# Substitutions in a minibinder against a peptidase M17 N-terminal domain

A lone tryptophan on a β-strand marks the binding site on the target, a peptidase M17 leucyl aminopeptidase N-terminal domain-containing protein from Desulfuromonadales. All structures and binding effects were computed, not measured.

Target sequence: MSQVRLLDLPADRMDGEVVAALFFQDERPLQGPAALLDWRLGDPLTRALVGGGSRGRAGEHLLVGNNGKLNSDWALFVGGGSWHGLGPETYRSLVDHVLQVCRNAGFRRIALCLAPLAGMRPADLEAMVNQSLQQLDFPGCECLLSLETI

Starting binder, 73 residues: MEKIEFKDFTIFIEREGGDLIIKVKPKDAKDDDEYNPFLIVIIFNDDESLEKIMEIFQKFINFALLDLDKFLQ

A model of the two together, with the target as the first chain:
């Protein structure tokens, strides 16, 4: 049985096999949990963005091993495209994709750091993530949900 | 930097400051300002075992490449 737990913790203190955050094309400088994780890891995402190797487009993935500064074993950064043009259907697809990548990589305890769209309540996000985990048939998954409040 | 060619993608392997960096570029990727030539970048610190590296690399790459069209819609 998969479970979703909402925790009031910053991204670098989430205790998962992986901690996942989205980054977007139109957020410069980086903001939210992606910025915090990047800073703790010594700026790998920022270096990719400055050097032109990453822009935050959908389909971009950066997976970084913990250097001792995180409570999670891995940090996963997923490009979400444009934040300002993000609608509910695309948002749900991004969440589904992140969870699917984690499932296929063999991660079982996942810390997911999300920024809600306007009008989304914490309970709405928790329900969305729980529905995604059930649709993926992700048995034994523990999902720790952190909402972006930086 | 090492370079491994496959039918549909190229894999670049390099080291930077003790970290192992694996980059995946689809062969049909365009090099311009609006497109990241590397679809997937994986960074392993220098204390990860080779078995763990290969396991994560294989599973993560295979999944992400299969889902590429879903993200580009």
């Amino acid at each position: 049985m998969s479970q979703v737990r909402l925790l009031d913790l910053p991204a670098d203190r989430m205790d998962g096999e992986v901690v996942a955050a989205l980054f977007f094309q139109d957020e410069r400088p980086l903001q939210g949990p992606a910025a915090l994780l990047d800073w703790r890891l010594g700026d790998p995402l920022t270096r990719a963005l400055v050097g032109g190797g990453s822009r935050g487009r959908a389909g971009e993935h950066l997976l970084v091993g913990n250097n001792g500064k995180l409570n999670s074993d891995w940090a996963l950064f997923v490009g979400g495209g444009s934040w300002h043009g993000l609608g509910p259907e695309t948002y749900r697809s991004l969440v589904d994709h992140v969870l699917q990548v984690c499932r296929n990589a063999g991660f079982r305890r996942i810390a997911l750091c999300l920024a809600p769209l306007a009008g989304m309540r914490p309970a709405d996000l928790e329900a969305m993530v729980n529905q995604s985990l059930q649709q993926l048939d992700f048995p034994g998954c523990e999902c720790l949900l952190s909402l972006e409040t930086i | 930097m090492e370079k491994i060619e496959f039918k549909d993608f190229t894999i670049f392997i390099e080291r930077e400051g003790g970290d192992l960096i694996i980059k995946v570029k689809p062969k049909d990727a365009k090099d311009d300002d609006e497109y990241n030539p590397f679809l997937i970048v994986i960074i392993f610190n220098d204390d990860e075992s080779l078995e763990k590296i290969m396991e994560i690399f294989q599973k993560f790459i295979n999944f992400a490449l299969l889902d590429l069209d879903k993200f580009l819609q």

In the starting model, binder strand 4 paired with target H61, L63 and G65, while binder helix 1 lay against target W74, L76 and V101. Every substitution was made in the binder, on the best design so far, called the template.

## 1. L39→K

L39, in strand 4, packed against target G59 and made a backbone hydrogen bond with H61. As far as binding went, L39→K was predicted to be neutral, and the template stayed. Lysine lost the G59 packing but added a hydrogen bond to H61, perhaps an even trade.

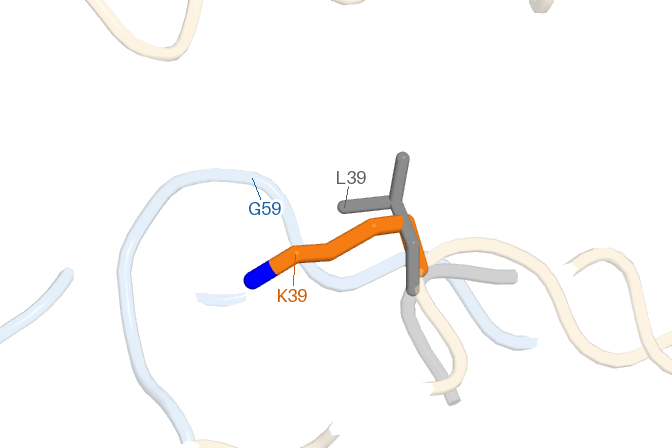
L39→K near target G59, with the old side chain gray, the new one orange and target residues blue. Throughout, dashed lines are the polar contacts of just the one model drawn; the text goes by what most predictions agree on, which may be fewer bonds.

## 2. E34→Q and F60→Y

Loop residue E34 had no steady contact, whereas F60 in helix 1 packed against target H61, L76 and V101. The variant was expected to bind less tightly than the template. No reliable pose emerged, and either substitution could have been responsible.

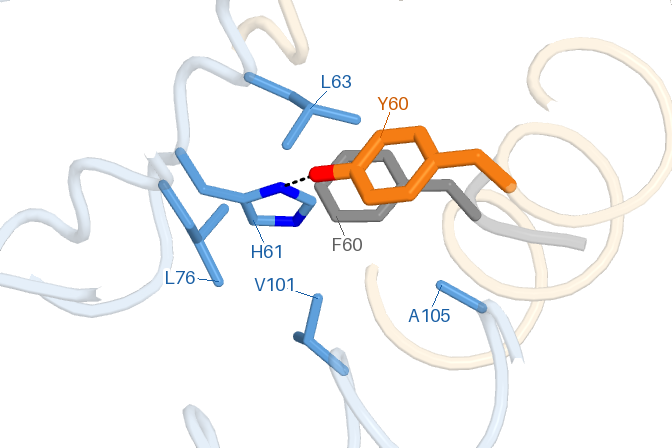
F60→Y with target H61, L63, L76, V101 and A105.

## 3. I43→L

I43, in strand 4, packed against target L62 and V64 and paired with the L63 and G65 backbone. With I43→L, predicted binding was much as before, and the template stayed. The pose shifted, and leucine touched target L41, V64 and N67 without that pairing. New contacts, including a salt bridge from binder D19 to target R47, may have compensated.

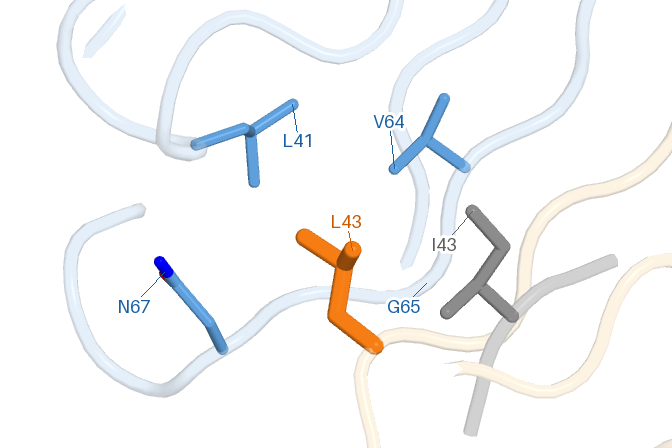
I43→L with target L41, V64, G65 and N67, the old binder laid onto the new pose.

## 4. F60→Y

The substitution at F60, the ring against target H61, L76 and V101, was now made alone. It was predicted to be detrimental, again giving no reliable pose. The added hydroxyl probably suited this largely nonpolar patch poorly, and it could account for trial 2.

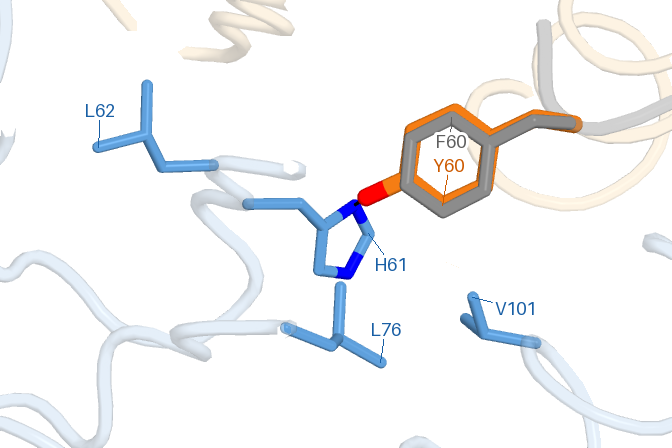
F60→Y with target H61, L62, L76 and V101.

## 5. N36→S and F71→K

Loop residue N36 grazed target E60, and F71 in helix 2 packed against target A58, G59 and H97. The variant was expected to bind about as well as the template, which was retained. Neither new residue made steady contact, suggesting that the F71 packing was dispensable.

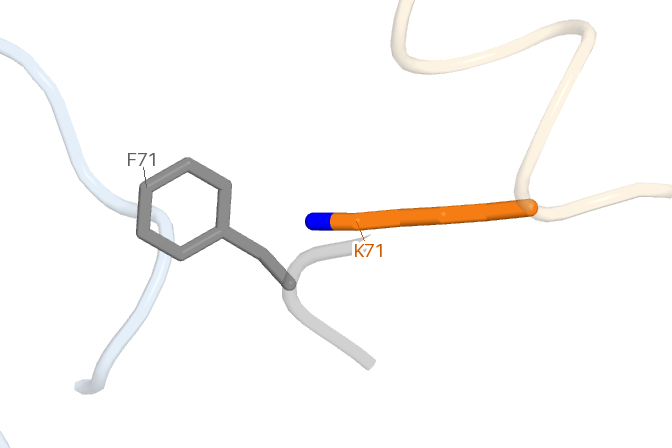
F71→K, the old binder laid onto the new pose, with no target residue near enough to draw.

## 6. Y35→F, F63→R and A64→G

Loop residue Y35 brushed target R55 and R57. In helix 1, F63 packed against target V101 and N104, while A64 had no steady contact. With these substitutions, the binder was predicted to bind less avidly, and no dependable pose was found. A charge on the nonpolar face or a helix-loosening glycine were plausible causes, but neither was isolated.

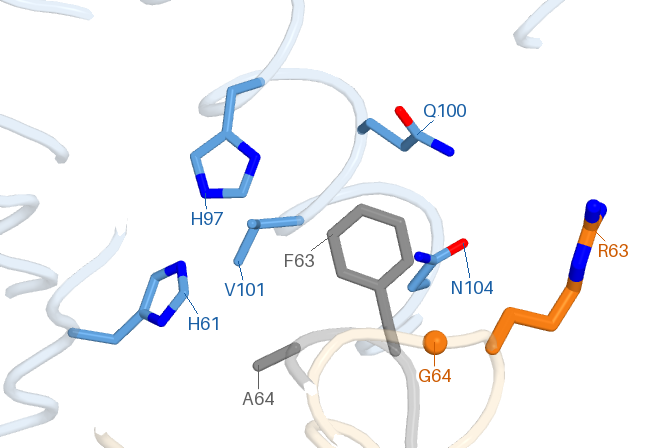
F63→R and A64→G with target H61, H97, Q100, V101 and N104.

## 7. V41→I

V41, in strand 4, paired with the backbone of target H61 and L63 and packed against L62. V41→I was predicted to benefit binding and entered the template. Isoleucine keeps the β-branching that suits strands and adds a carbon, but here it only grazed target L63, so the contacts did not explain the gain.

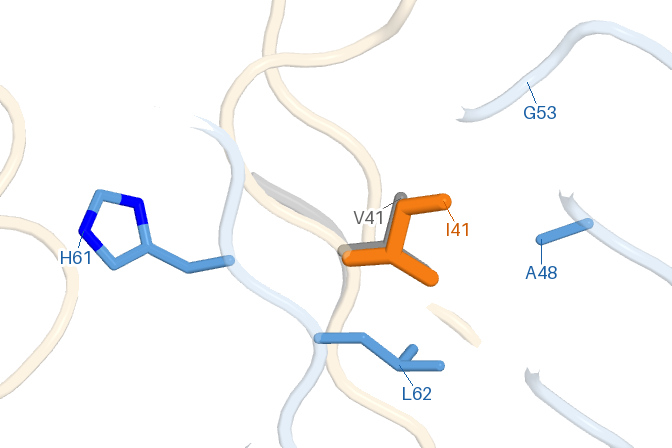
V41→I with target A48, G53, H61 and L62.

## 8. F38→L and I40→Y

Loop residue F38 lightly touched target G53 and E60, and I40 in strand 4 grazed H61. The variant was expected to bind less tightly than the template. L38 paired with target H61, while Y40 paired with H61 and L63 and packed against L62. Those had been the starting partners of binder positions 39 and 41, so the strand may have slipped out of register.

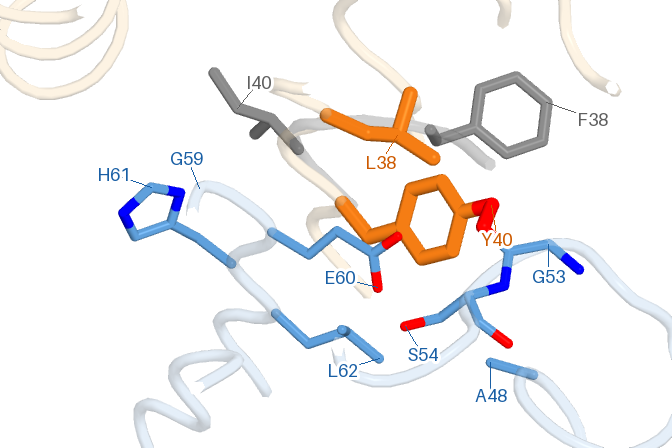
F38→L and I40→Y with target A48, G53, S54, G59, E60, H61 and L62.

## 9. L39→K and I42→L

In this template, L39 and I42 only brushed target H61 and L63, respectively. With both substitutions, the binder was predicted to bind more avidly, and both were carried forward. In a shifted pose, K39 hydrogen-bonded to target H61 and L42 packed against L63. Binder E16 gained a salt bridge with target R47, and binder K52 reached target W74. Better seating of the strand may have helped, though the credit could not be divided.

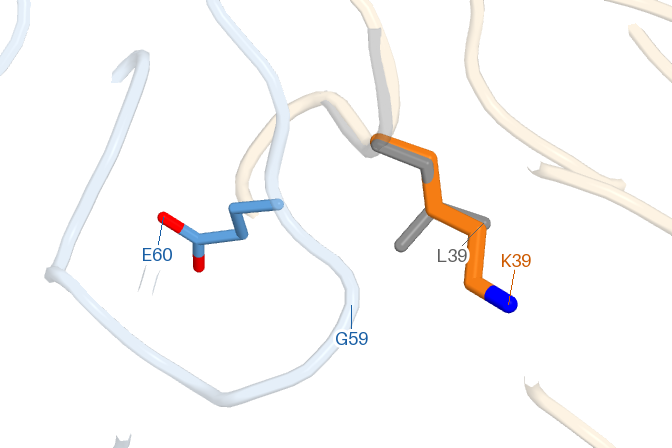
L39→K with target G59 and E60.

## 10. D8→N, K25→R and I40→Y

D8 in a loop and K25 in strand 3 had no steady contacts, and I40 grazed target H61. The combination was predicted to be strongly detrimental, and no reliable pose was obtained. Suspicion fell on Y40, which was shared with trial 8.

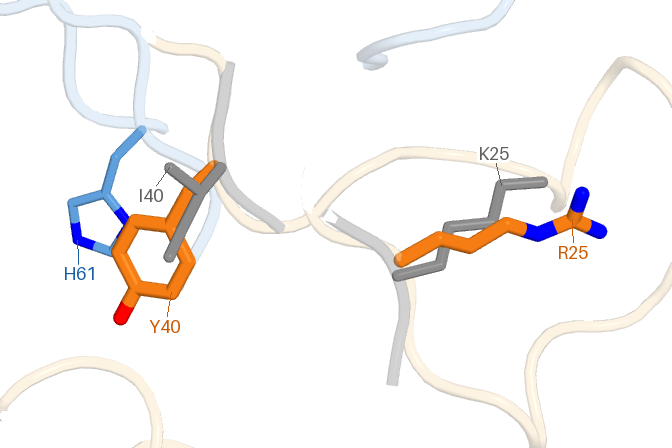
I40→Y and K25→R with target H61.

## 11. K25→R, I56→M and L65→V

I56, in helix 1, lightly touched target L63, W74 and F107, while K25 and L65 made no steady contact. The variant was expected to bind more tightly and became the template. M56 packed against all three target residues, and binder K59 gained a hydrogen bond to the target A105 backbone. Methionine's longer, flexible side chain probably filled this hydrophobic patch better. R25 and V65 still made no steady contact, but their contribution could not be excluded.

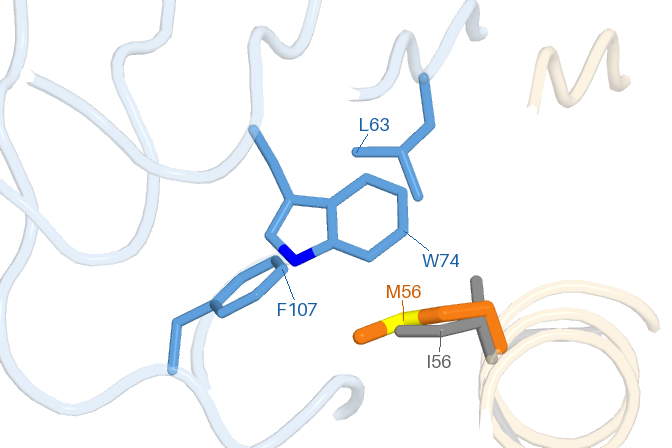
I56→M with target L63, W74 and F107.

## 12. F38→L and I40→Y

F38 now packed against target G53 and hydrogen-bonded to its backbone, and I40 packed against target H61. With this pair, the binder was predicted to bind far less avidly. Both residues kept their packing partners, but the G53 bond vanished and the pose shifted. Binder P37 and N45 lost target R55 and N66, suggesting disruption at both ends of the strand despite new polar contacts elsewhere.

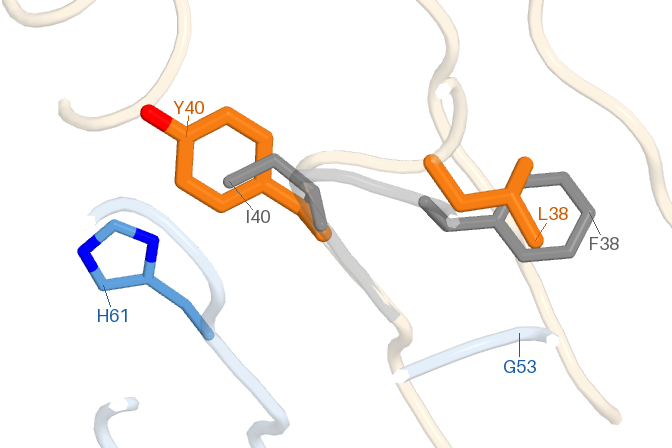
F38→L and I40→Y with target G53 and H61.

## 13. F38→L and Q58→E

F38 lay against target G53, and Q58 in helix 1 had no steady contact. The pair was predicted to be highly detrimental to binding. L38 again lacked the G53 hydrogen bond, and binder P37 and K59 lost their R55 packing and A105 bond. The aromatic ring may have held the loop in place, although E58 could also have contributed.

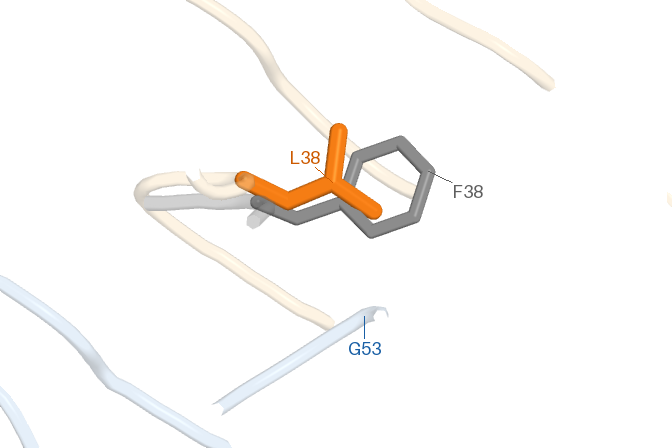
F38→L with target G53.

## 14. K39→S

K39 hydrogen-bonded to target H61 through its backbone. The K39→S variant was expected to bind less tightly than the template. Serine kept the same bonds, so the contacts offered no explanation. A longer side chain, as in leucine or lysine, may have supported the strand better.

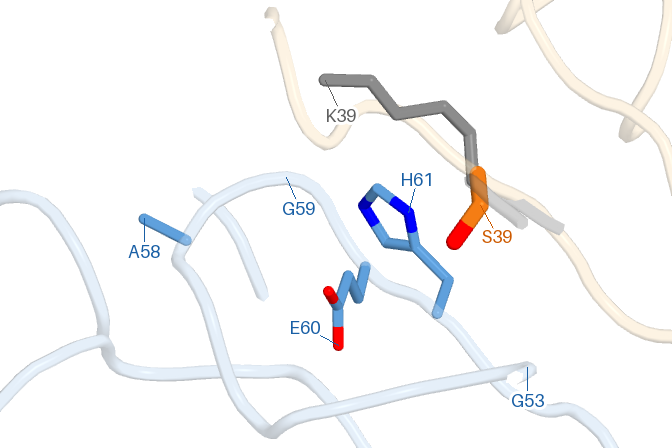
K39→S with target G53, A58, G59, E60 and H61.

## 15. D8→N and I40→Y

D8 had no steady contact, and I40 packed against target H61. With these substitutions, predicted binding was far weaker. Y40 still touched H61, but binder K52, K59 and F60 lost contacts with target W74, A105 and L63, respectively. The bulkier ring may have disturbed the seating of helix 1.

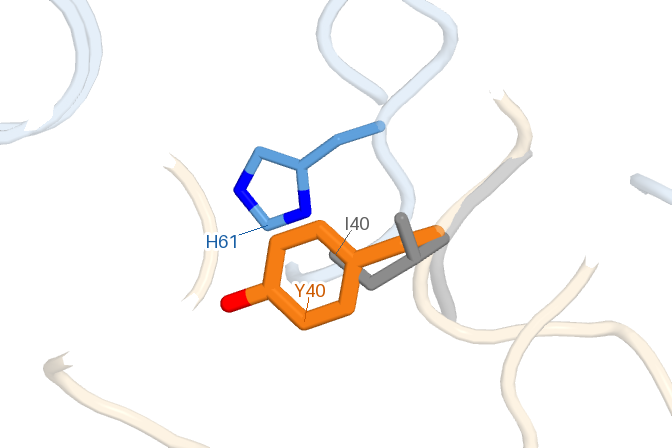
I40→Y with target H61.

## 16. I40→Y and K70→P

I40 rested on target H61, while K70 in helix 2 made no steady contact. The pair was predicted to be strongly detrimental. Y40 stayed on H61, but binder E16, N45 and F60 lost contacts with target R47, N66 and L76, respectively. Proline may have distorted the helix, yet every variant carrying Y40 had fared worse than its template.

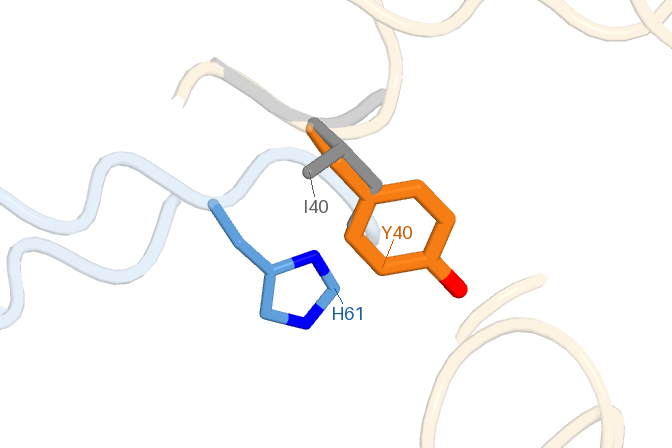
I40→Y beside target H61.

## 17. E55→K

E55, in helix 1, had no steady target contact. The E55→K variant was expected to bind far less tightly than the template. Lysine made no steady contact either, leaving the loss unexplained by contacts. The charge reversal may have upset the helix or been unfavorable toward a site bearing several arginines.

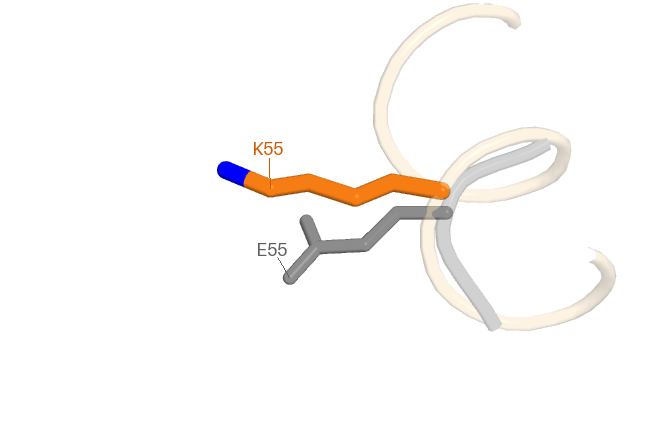
E55→K, with no target residue near enough to draw.

## 18. I43→M and K59→H

I43 paired with target L63 and G65 and packed against V64, while K59 packed against target A105 and hydrogen-bonded to its backbone. With both substitutions, the binder was predicted to bind far less avidly. M43 kept the pairing and added packing against target P44 and L62, but H59 only grazed A105. The shorter histidine probably could not make lysine's bond, although methionine may have shared the blame.

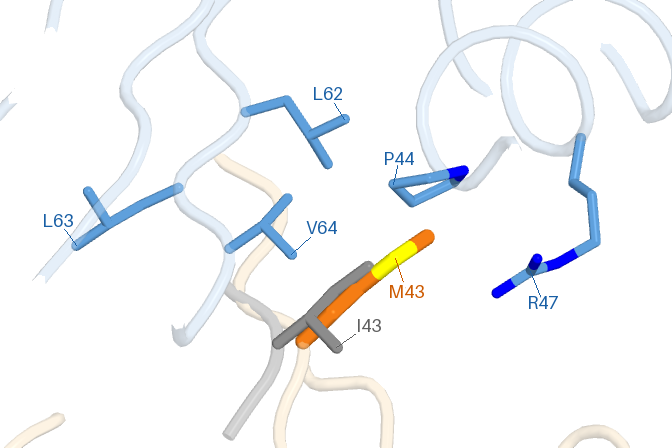
I43→M with target P44, R47, L62, L63 and V64.

## The best design and what the target favored

The best design came from trial 11 and carried K25→R, L39→K, V41→I, I42→L, I56→M and L65→V. It had a confidently modelled interface and was predicted to bind far better than the starting binder.

Final sequence: MEKIEFKDFTIFIEREGGDLIIKVRPKDAKDDDEYNPFKIILIFNDDESLEKIMEMFQKFINFAVLDLDKFLQ

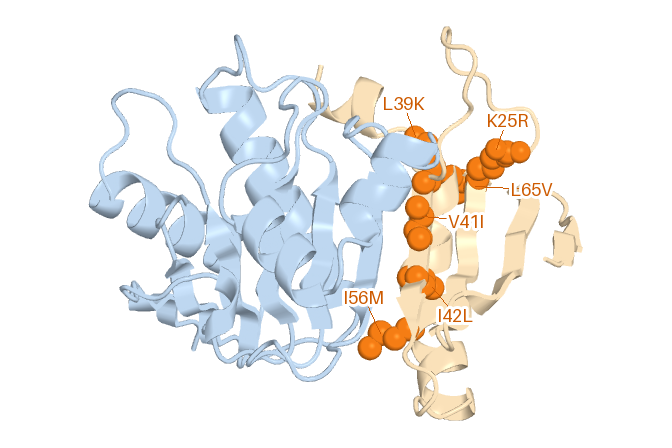
The final complex, with the target pale blue, the binder pale orange and side chains that differ from the start as orange spheres.

The predictions favored a binder strand paired with target H61, L63 and G65, with lysine rather than serine at position 39 and aliphatic side chains at 40 to 43, notably isoleucine at 41. Binder F38 held the preceding loop against target G53.

On helix 1, they favored a nonpolar face: M56 against target L63, W74 and F107, F60 against L76 and V101, and F63 against H97 and V101. Around that face, binder K59 reached the target A105 backbone, and acidic binder residues met target arginines, E16 with R47 and D33 with R55 and R57.

The clearest substitutions to avoid were F60→Y, K39→S and E55→K, each predicted to weaken binding on its own. I40→Y and F38→L were consistently unfavorable but never tested alone, and the evidence against F63→R and K59→H rested on one combination each.